# Side-chain substitutions in a minibinder for a MarR-type protein

The target is an HTH marR-type domain-containing protein from Velamenicoccus archaeovorus.

Target sequence: MFERPYYLKLSELLQRLMRSLHVHTKRYFLSQKISFLEFQILNFLSSGKPSEMNKIKKELSVSGAFATNLVDRLVERKLVVRHRTEKDRRKVTVALTDKGRYYLAKLEKHRKRFLETLVNGLKEKDKKIMERGISILVDSLESMGSSHV

Starting binder sequence: DDDDLEELARALFELSDRIMAKVDPDDEDAVEAAKSFRRMAERYYEAVKNGGDPDELARLLEKLFAYYYFFPP

Folding the sequences together gives this model.
Amino acid sequence: MFERPYYLKLSELLQRLMRSLHVHTKRYFLSQKISFLEFQILNFLSSGKPSEMNKIKKELSVSGAFATNLVDRLVERKLVVRHRTEKDRRKVTVALTDKGRYYLAKLEKHRKRFLETLVNGLKEKDKKIMERGISILVDSLESMGSSHV
Amino acid sequence: DDDDLEELARALFELSDRIMAKVDPDDEDAVEAAKSFRRMAERYYEAVKNGGDPDELARLLEKLFAYYYFFPP
Repeated sequence: MFERPYYLKLSELLQRLMRSLHVHTKRYFLSQKISFLEFQILNFLSSGKPSEMNKIKKELSVSGAFATNLVDRLVERKLVVRHRTEKDRRKVTVALTDKGRYYLAKLEKHRKRFLETLVNGLKEKDKKIMERGISILVDSLESMGSSHV
Repeated sequence: DDDDLEELARALFELSDRIMAKVDPDDEDAVEAAKSFRRMAERYYEAVKNGGDPDELARLLEKLFAYYYFFPP
């Protein structure tokens, strides 16, 4: 029996995993009528601090016109709000509304339910094997880059 | 090591090209997200090359991963 090199097996499994996760996430975002970039704005604002349009543009690495378009769509859905200060009306800040915070919480709740469904029906033994395998991979990846605080 | 960083940068730019080739040109948000991935990859390379802050590098990597997650090859 001819066995493939482990590197090829790992590469194939990782590609299949990423594609499966992407399909699931994309389907959910479509059902919620939110684009990836709109989600990134909501996520950036989740710190609770109002942000100037300039910071949003930089965070997303998009054109100023496109950042404005994205924010306009989120304001229309009442997920974010614009505020102009009395001192400098050219200074526009953007912040999450209560509806925007609830919307983000709903997206996070979906991720949690997805994980619960994924592991539902697995034997406790298989959950431990999966946890250990993923932990080893994550630890290896993190050791290649200094990403911790 | 600079050789590892140059290789990573080259890989990110190649990935950017593949992502751009696969996006639906009629999906304006997806097209801009693909362009954003390229810009983010360029920022990552410049930050690494200039001895960038580890926290900023970590944030840029996290963003690049999130973008890749939505645009697998």

All structures and binding outcomes described here are predicted by computation, and none has been measured experimentally.

## 1. Positions 36 and 70

With lysine in place of the binder's Ser36 and tryptophan in place of Phe70, the modelled interface deteriorates sharply. In the starting design, Ser36 on helix 2 hydrogen-bonds to the backbone of the target's Leu60, while Phe70 on helix 3 lies against target Thr25, Phe29 and Phe36. The mutant has no reliable pose, so crowding by either larger side chain is only a conjecture. The starting design remains the parent.

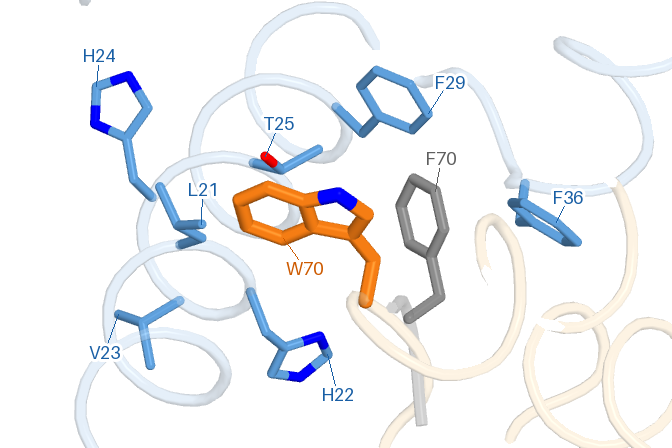
Tryptophan in place of Phe70, overlaid on the parent's pose near target Thr25, Phe29 and Phe36, with the old side chain gray, the new one orange and target residues blue. Throughout, dashed lines are the polar contacts of just the one model drawn; the description keeps to bonds found in a majority of the models.

## 2. Positions 29, 36 and 40

Glutamate in place of Asp29, alanine in place of Ser36 and phenylalanine in place of Met40 give what is expected to be a stronger binder. Glu29 keeps the hydrogen bond to the target's Ser35 and the salt bridge to its Arg73, and also reaches the Leu37 backbone, plausibly through its extra methylene. Ala36 gives up serine's hydrogen bond but stays against target Ser61, and Phe40 covers target Leu60 and Ser61 as methionine did. All three are carried forward, their individual contributions unresolved.

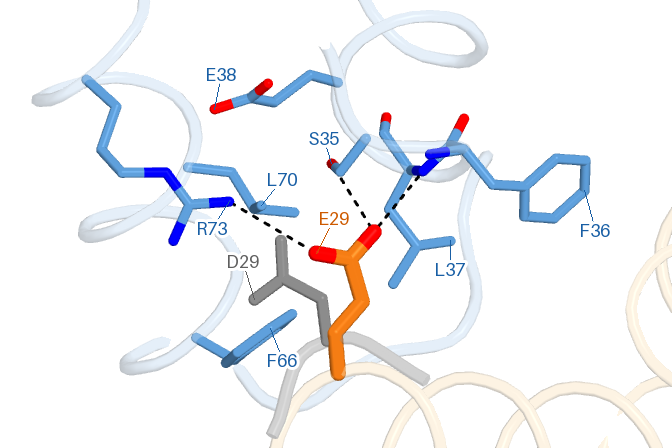
Glutamate in place of Asp29, with target Ser35, Leu37, Phe66 and Arg73.

## 3. Positions 33 and 70

The modelled interface improves with isoleucine in place of Ala33 and tryptophan in place of Phe70. Alanine only grazed the target's Leu37, whereas isoleucine meets both Leu37 and Phe36. Trp70 extends from target Phe36 to Phe29 and Lys26, and its backbone hydrogen-bonds to His22. Fuller burial of this largely hydrophobic surface probably explains the gain, and this mutant becomes the parent. That tryptophan fits here casts suspicion on Lys36 in the first mutant.

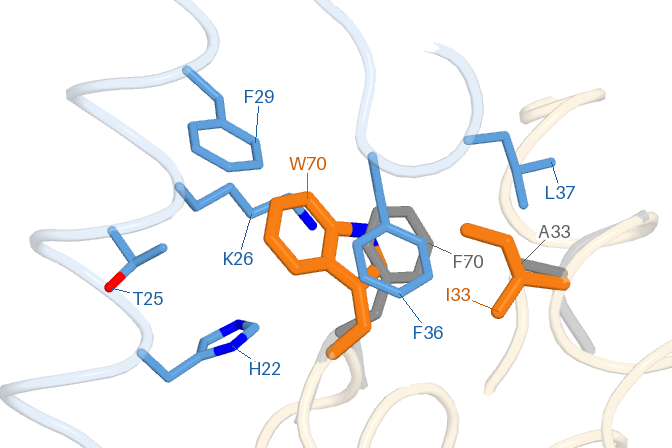
Tryptophan in place of Phe70 and isoleucine in place of Ala33, with target Lys26, Phe29, Phe36 and Leu37.

## 4. Positions 33, 43 and 72

Leucine in place of Ile33, aspartate in place of Arg43 and tyrosine in place of Pro72 make for a much weaker predicted binder. Leu33 retains isoleucine's partners. Asp43, however, loses arginine's hydrogen bond to the backbone of the target's Lys58, and Tyr72, in the terminal loop, leaves target His22. Aspartate might seem a good match for a lysine, but it is short and cannot donate that bond. The parent is kept.

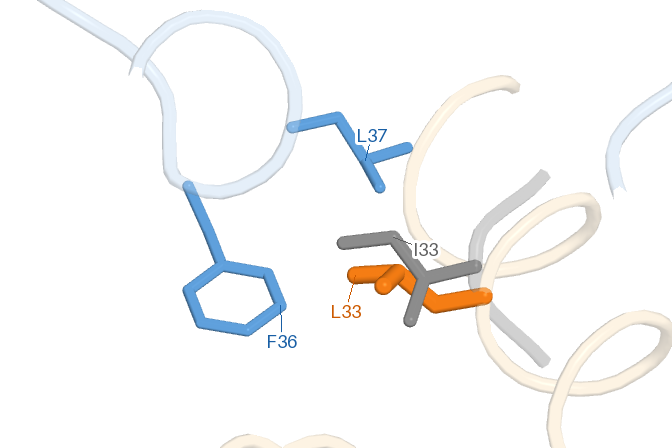
Leucine in place of Ile33, beside target Phe36 and Leu37.

## 5. Positions 63 and 67

Placing tyrosine at Lys63 and phenylalanine at Tyr67 causes a severe deterioration of the modelled interface. In the parent, Lys63 forms a salt bridge with the target's Glu59, and Tyr67 hydrogen-bonds to the target's Leu60 backbone. Removing the charge and the hydroxyl presumably costs helix 3 these polar anchors, although the pose is too uncertain to confirm it. Neither substitution is retained.

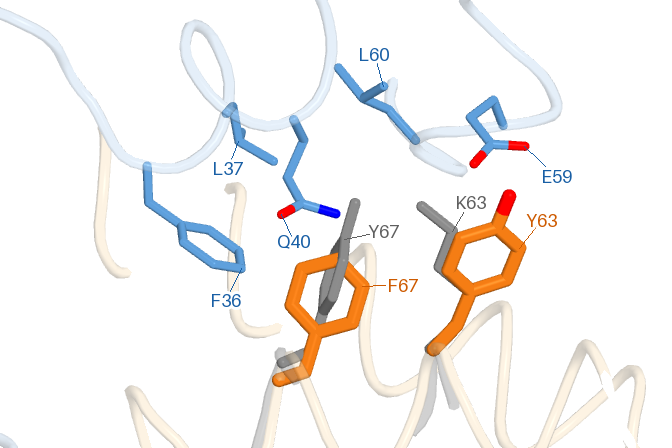
Phenylalanine in place of Tyr67 and tyrosine in place of Lys63, overlaid on the parent's pose near target Phe36, Glu59 and Leu60.

## 6. Positions 33, 43 and 63

A mutant with tryptophan in place of Ile33, isoleucine in place of Arg43 and phenylalanine in place of Lys63 is expected to bind far more weakly. No dependable pose emerges. The new residues cannot reproduce the bonds to the target's Lys58 backbone and Glu59, and tryptophan may be too bulky beside target Phe36 and Leu37. The parent stands.

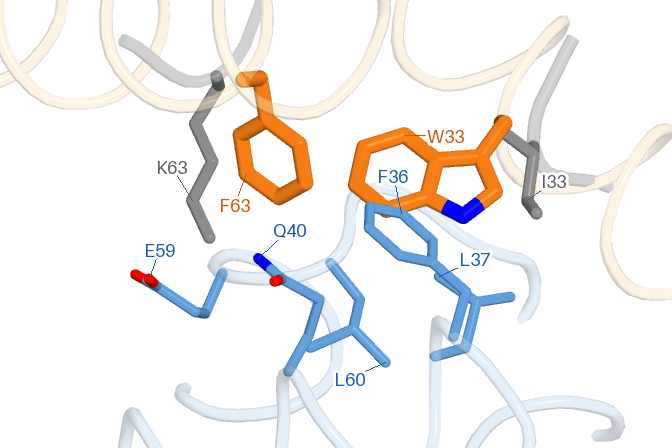
Phenylalanine in place of Lys63 and tryptophan in place of Ile33, overlaid on the parent's pose near target Phe36, Leu37 and Glu59.

## 7. Positions 29, 32 and 67

Phenylalanine in place of Glu29, tyrosine in place of Glu32 and leucine in place of Tyr67 greatly worsen the modelled interface. The original residues hydrogen-bond to the target's backbone at Leu37, Ser63 and Leu60, respectively. Greater hydrophobicity seems a poor substitute for these bonds, but the mutant cannot be placed with confidence. It is discarded.

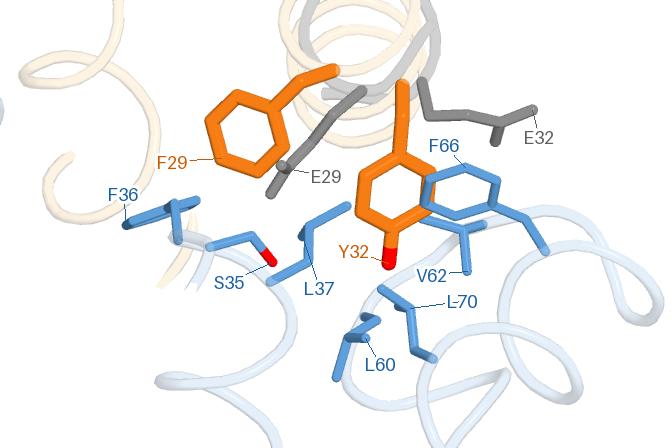
Phenylalanine in place of Glu29 and tyrosine in place of Glu32, overlaid on the parent's pose near target Ser35, Leu37 and Phe66.

## 8. Positions 28 and 63

Predicted binding falls steeply with leucine in place of Glu28 and phenylalanine in place of Lys63. Leucine makes less contact with the target's Phe66 than glutamate did, and Phe63 only skims target Gln40 and Glu59. The binder's Arg59 takes over the salt bridge to Glu59, apparently without making up the loss. The parent is unchanged.

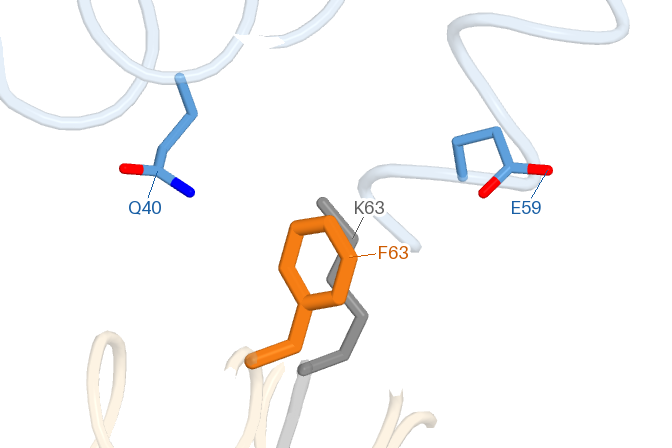
Phenylalanine in place of Lys63, with target Gln40 and Glu59.

## 9. Positions 29 and 73

With aspartate in place of Glu29 and glutamine in place of Pro73, a weaker binder is expected. Asp29 loses the hydrogen bonds to the target's Ser35 and Leu37 backbone, perhaps for want of reach. At the binder's C-terminus, Gln73 only brushes target Arg19, against which proline rested. Both substitutions are dropped.

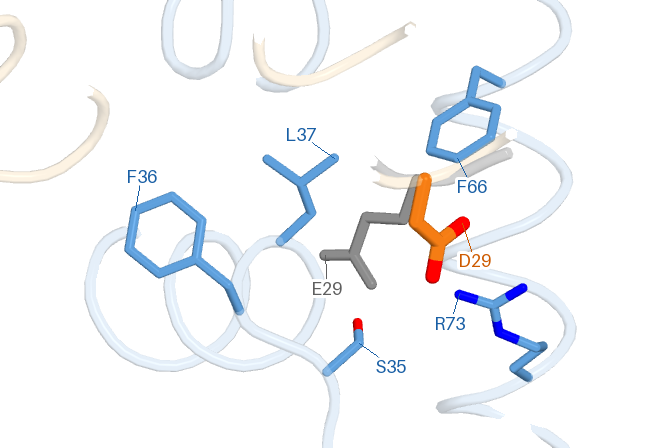
Aspartate in place of Glu29, with target Ser35, Leu37, Phe66 and Arg73.

## 10. Positions 33 and 69

Methionine in place of Ile33 and phenylalanine in place of Tyr69 leave the modelled interface essentially as good as before. Met33 still covers the target's Phe36 and Leu37. Phe69 loses a hydrogen bond to the target's His22 backbone but adds contact with Leu21. Both sites appear to accept a conservative hydrophobic exchange, though the mutant does not displace the parent.

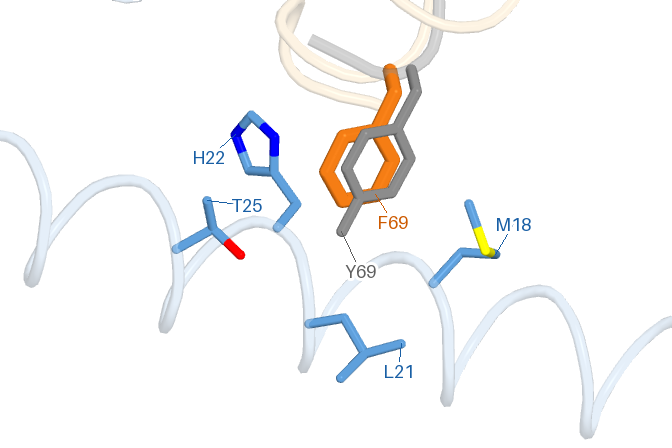
Phenylalanine in place of Tyr69, with target Met18, Leu21, His22 and Thr25.

## 11. Positions 72 and 73

The modelled interface deteriorates with methionine in place of Pro72 and glutamine in place of Pro73. Met72 leaves the target's His22, while Gln73 hydrogen-bonds to it and lies against Lys26. These contacts do not clearly explain the decline, which might reflect a more flexible tail. The prolines stay.

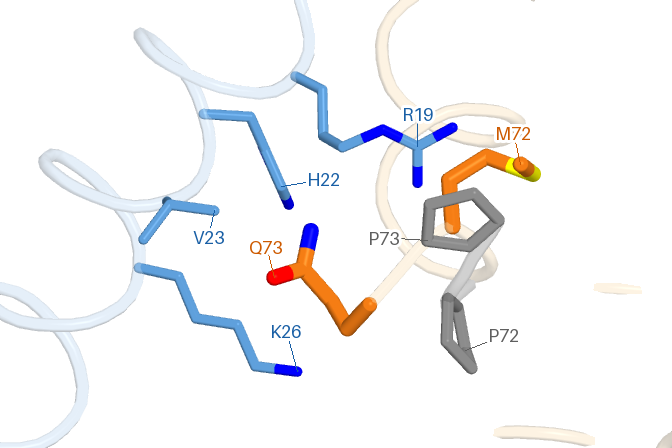
Glutamine in place of Pro73 and methionine in place of Pro72, with the parent overlaid on the mutant's pose near target Arg19, His22 and Lys26.

## 12. Positions 29, 69 and 72

Combining aspartate in place of Glu29, phenylalanine in place of Tyr69 and methionine in place of Pro72 lowers predicted affinity. Asp29 forms a salt bridge with the target's Arg73 but again lacks the bonds to Ser35 and Leu37. Phe69 reaches target Leu21, and Met72 shifts from target His22 to Met18. Since Phe69 was tolerated earlier, the other substitutions are likelier causes. None is kept.

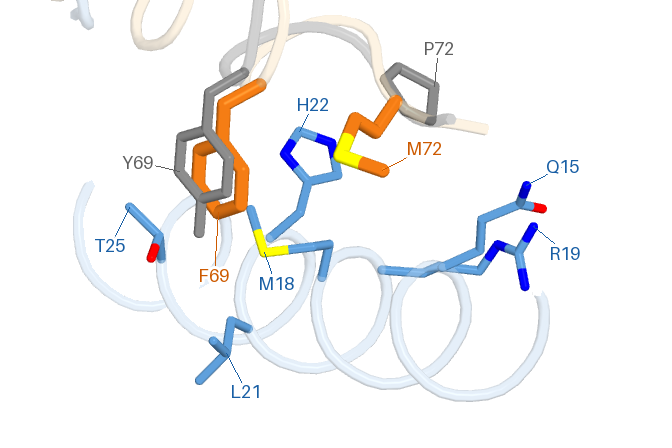
Phenylalanine in place of Tyr69 and methionine in place of Pro72, with target Met18, Leu21 and His22.

## 13. Positions 63 and 69

Asparagine in place of Lys63, together with valine in place of Tyr69, yields a weaker predicted binder. Short, neutral Asn63 cannot form the salt bridge to the target's Glu59, and Val69 scarcely reaches target Met18 and His22. Both side chains seem too small for their sites, and the parent is retained.

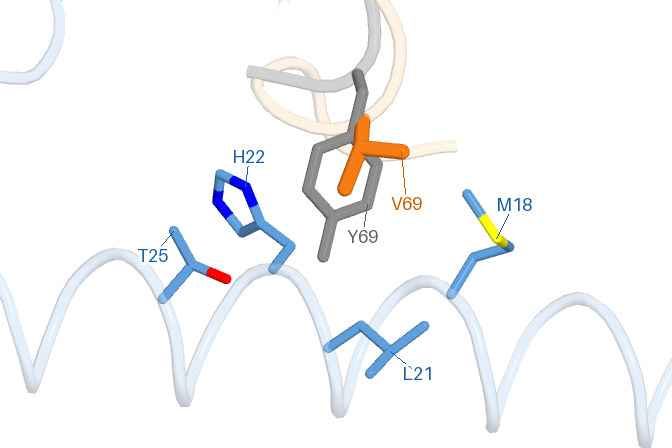
Valine in place of Tyr69, with target Met18, Leu21, His22 and Thr25.

## 14. Positions 40 and 43

Isoleucine in place of Phe40 and glutamate in place of Arg43 make the modelled interface worse. Ile40 keeps contact with the target's Ser61 but loses Leu60, and Glu43 finds no lasting partner. The binder's Lys63 also exchanges its salt bridge with target Glu59 for a hydrogen bond to that residue's backbone. An acid at position 43 again fails to exploit the target's Lys58, and the mutant is set aside.

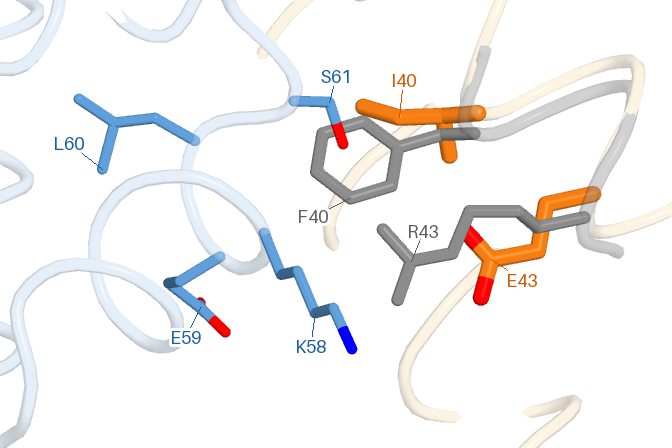
Isoleucine in place of Phe40 and glutamate in place of Arg43, with target Lys58, Glu59, Leu60 and Ser61.

## 15. Positions 71 and 72

With isoleucine in place of Phe71 and tyrosine in place of Pro72, predicted binding is about the same. The original loop residues touched the target's His22, Phe71 only lightly, and neither replacement holds a contact. These positions therefore seem peripheral, which suggests that Tyr72 was not the main liability in the fourth mutant. The parent continues unaltered.

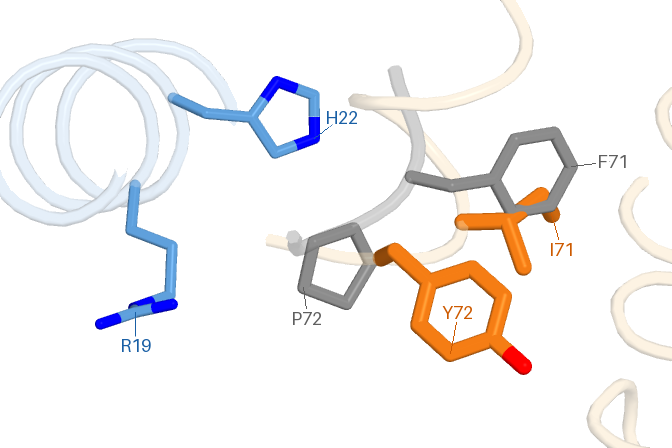
Tyrosine in place of Pro72 and isoleucine in place of Phe71, with target Arg19 and His22.

## 16. Positions 29 and 33

Restoring aspartate in place of Glu29 and alanine in place of Ile33 is expected to give a much weaker binder. Asp29 bonds to the target's Ser35 and Arg73, but misses the Leu37 backbone and sits near the like-charged Glu38. Ala33 loses target Phe36, and the binder's Glu28 and Glu32 lose contacts with target Phe66 and Ser63, respectively. This end of helix 2 appears to loosen, and the longer side chains are kept.

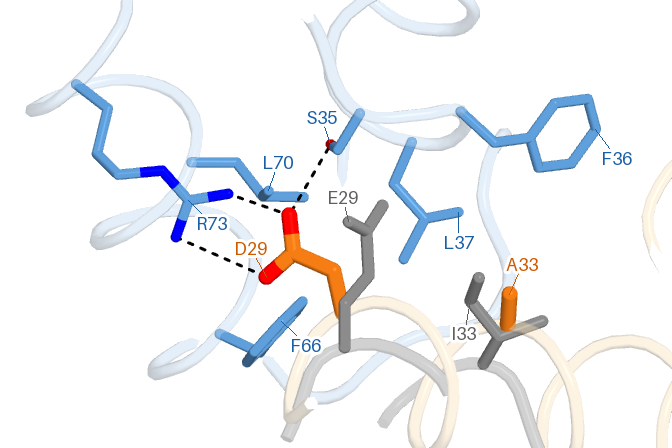
Aspartate in place of Glu29 and alanine in place of Ile33, with target Ser35, Phe36, Leu37 and Arg73.

## 17. Positions 32 and 33

The modelled interface deteriorates markedly with lysine in place of Glu32 and leucine in place of Ile33. The pose is unreliable, but lysine cannot accept the hydrogen bond that glutamate probably takes from the target's Ser63 backbone. Leucine may contribute too, since the earlier mutant containing it also fared badly. Neither goes forward.

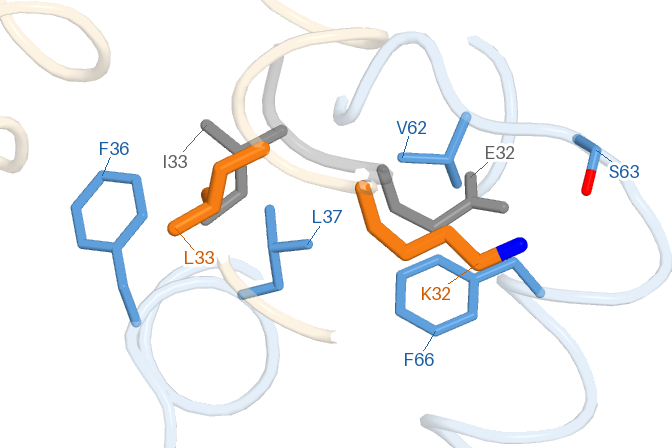
Lysine in place of Glu32 and leucine in place of Ile33, with target Phe36, Leu37, Ser63 and Phe66.

## 18. Positions 59 and 69

Histidine in place of Arg59 and phenylalanine in place of Tyr69 improve the modelled interface. On helix 3, Arg59 had no persistent partner, whereas His59 hydrogen-bonds to the target's Glu59. Phe69 adds target Leu21 and Thr25 to its contacts with Met18 and His22. Earlier mutants with Phe69 brought no gain, so histidine may matter, but neither substitution is tested alone. This mutant becomes the parent.

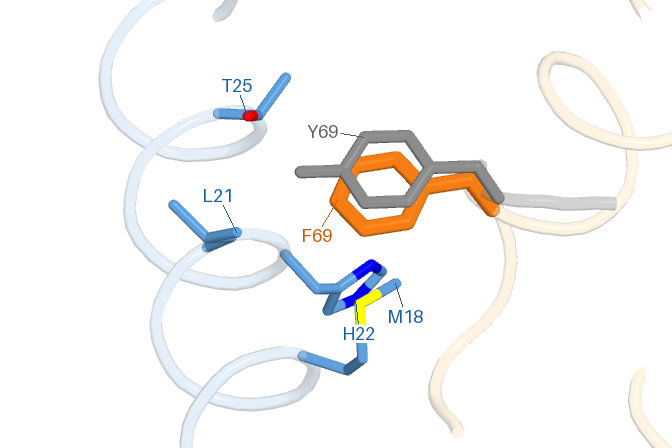
Phenylalanine in place of Tyr69, with target Met18, Leu21, His22 and Thr25.

## 19. Positions 29, 32 and 66

Arginine in place of Glu29, aspartate in place of Glu32 and glycine in place of Ala66 produce a far weaker predicted binder. Without a trustworthy pose, the causes are conjectural. Arg29 could repel the target's Arg73, Asp32 may fall short of the target's Ser63 backbone, and glycine, replacing an alanine that grazed target Phe36, may destabilize helix 3. The parent is kept.

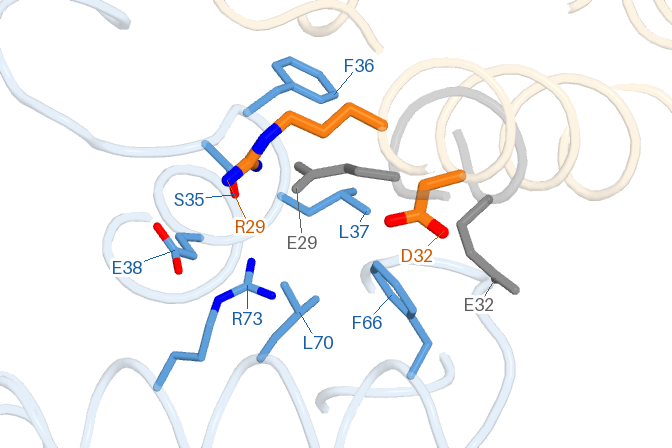
Arginine in place of Glu29 and aspartate in place of Glu32, overlaid on the parent's pose near target Ser35, Leu37, Phe66 and Arg73.

## What the target asks of a binder

The best design is the eighteenth mutant, which has a confidently modelled interface and is expected to bind far more strongly than the starting design. It carries Glu29, Ile33, Ala36, Phe40, His59, Phe69 and Trp70.

Final binder sequence: DDDDLEELARALFELSDRIMAKVDPDDEEAVEIAKAFRRFAERYYEAVKNGGDPDELAHLLEKLFAYYFWFPP

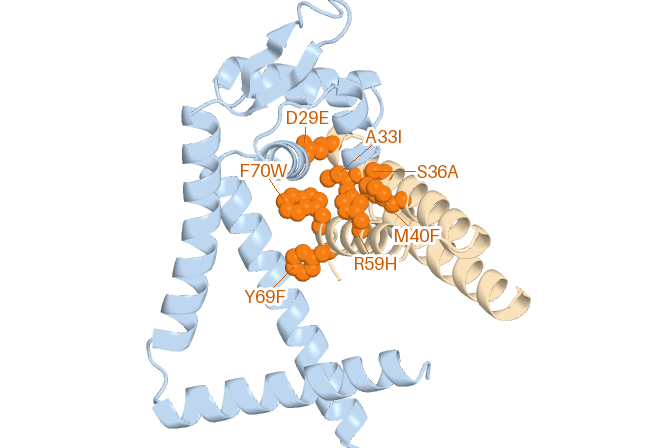
The final complex, with the target pale blue, the binder pale orange and side chains that differ from the start as orange spheres.

On the binder's helix 2, the predictions favor glutamates at 29 and 32, which bond to the target's backbone at Phe36, Leu37 and Ser63, with Glu29 also engaging Ser35 and Arg73. They favor isoleucine or methionine at 33 against target Phe36 and Leu37, a small residue at 36, and phenylalanine at 40 over target Leu60 and Ser61. Arginine at 43 supplies a long donor for the target's Lys58 backbone.

On helix 3, they favor histidine at 59 and lysine at 63 facing the target's Glu59, and tyrosine at 67 bonded to its Leu60 backbone. Aromatic residues suit the end of this helix, with Phe69 against target Met18, Leu21 and His22, and Trp70 against target Phe29 and Phe36.

The predictions disfavor shortening the side chains at 29, 33 or 69, reversing the charges at 29, 32 or 43, and replacing hydrogen-bonding or salt-bridging residues with hydrophobic ones. Loop positions 71 and 72 look more permissive, while Pro73 is better kept. Because every mutant combines substitutions, each preference remains an inference from the series as a whole.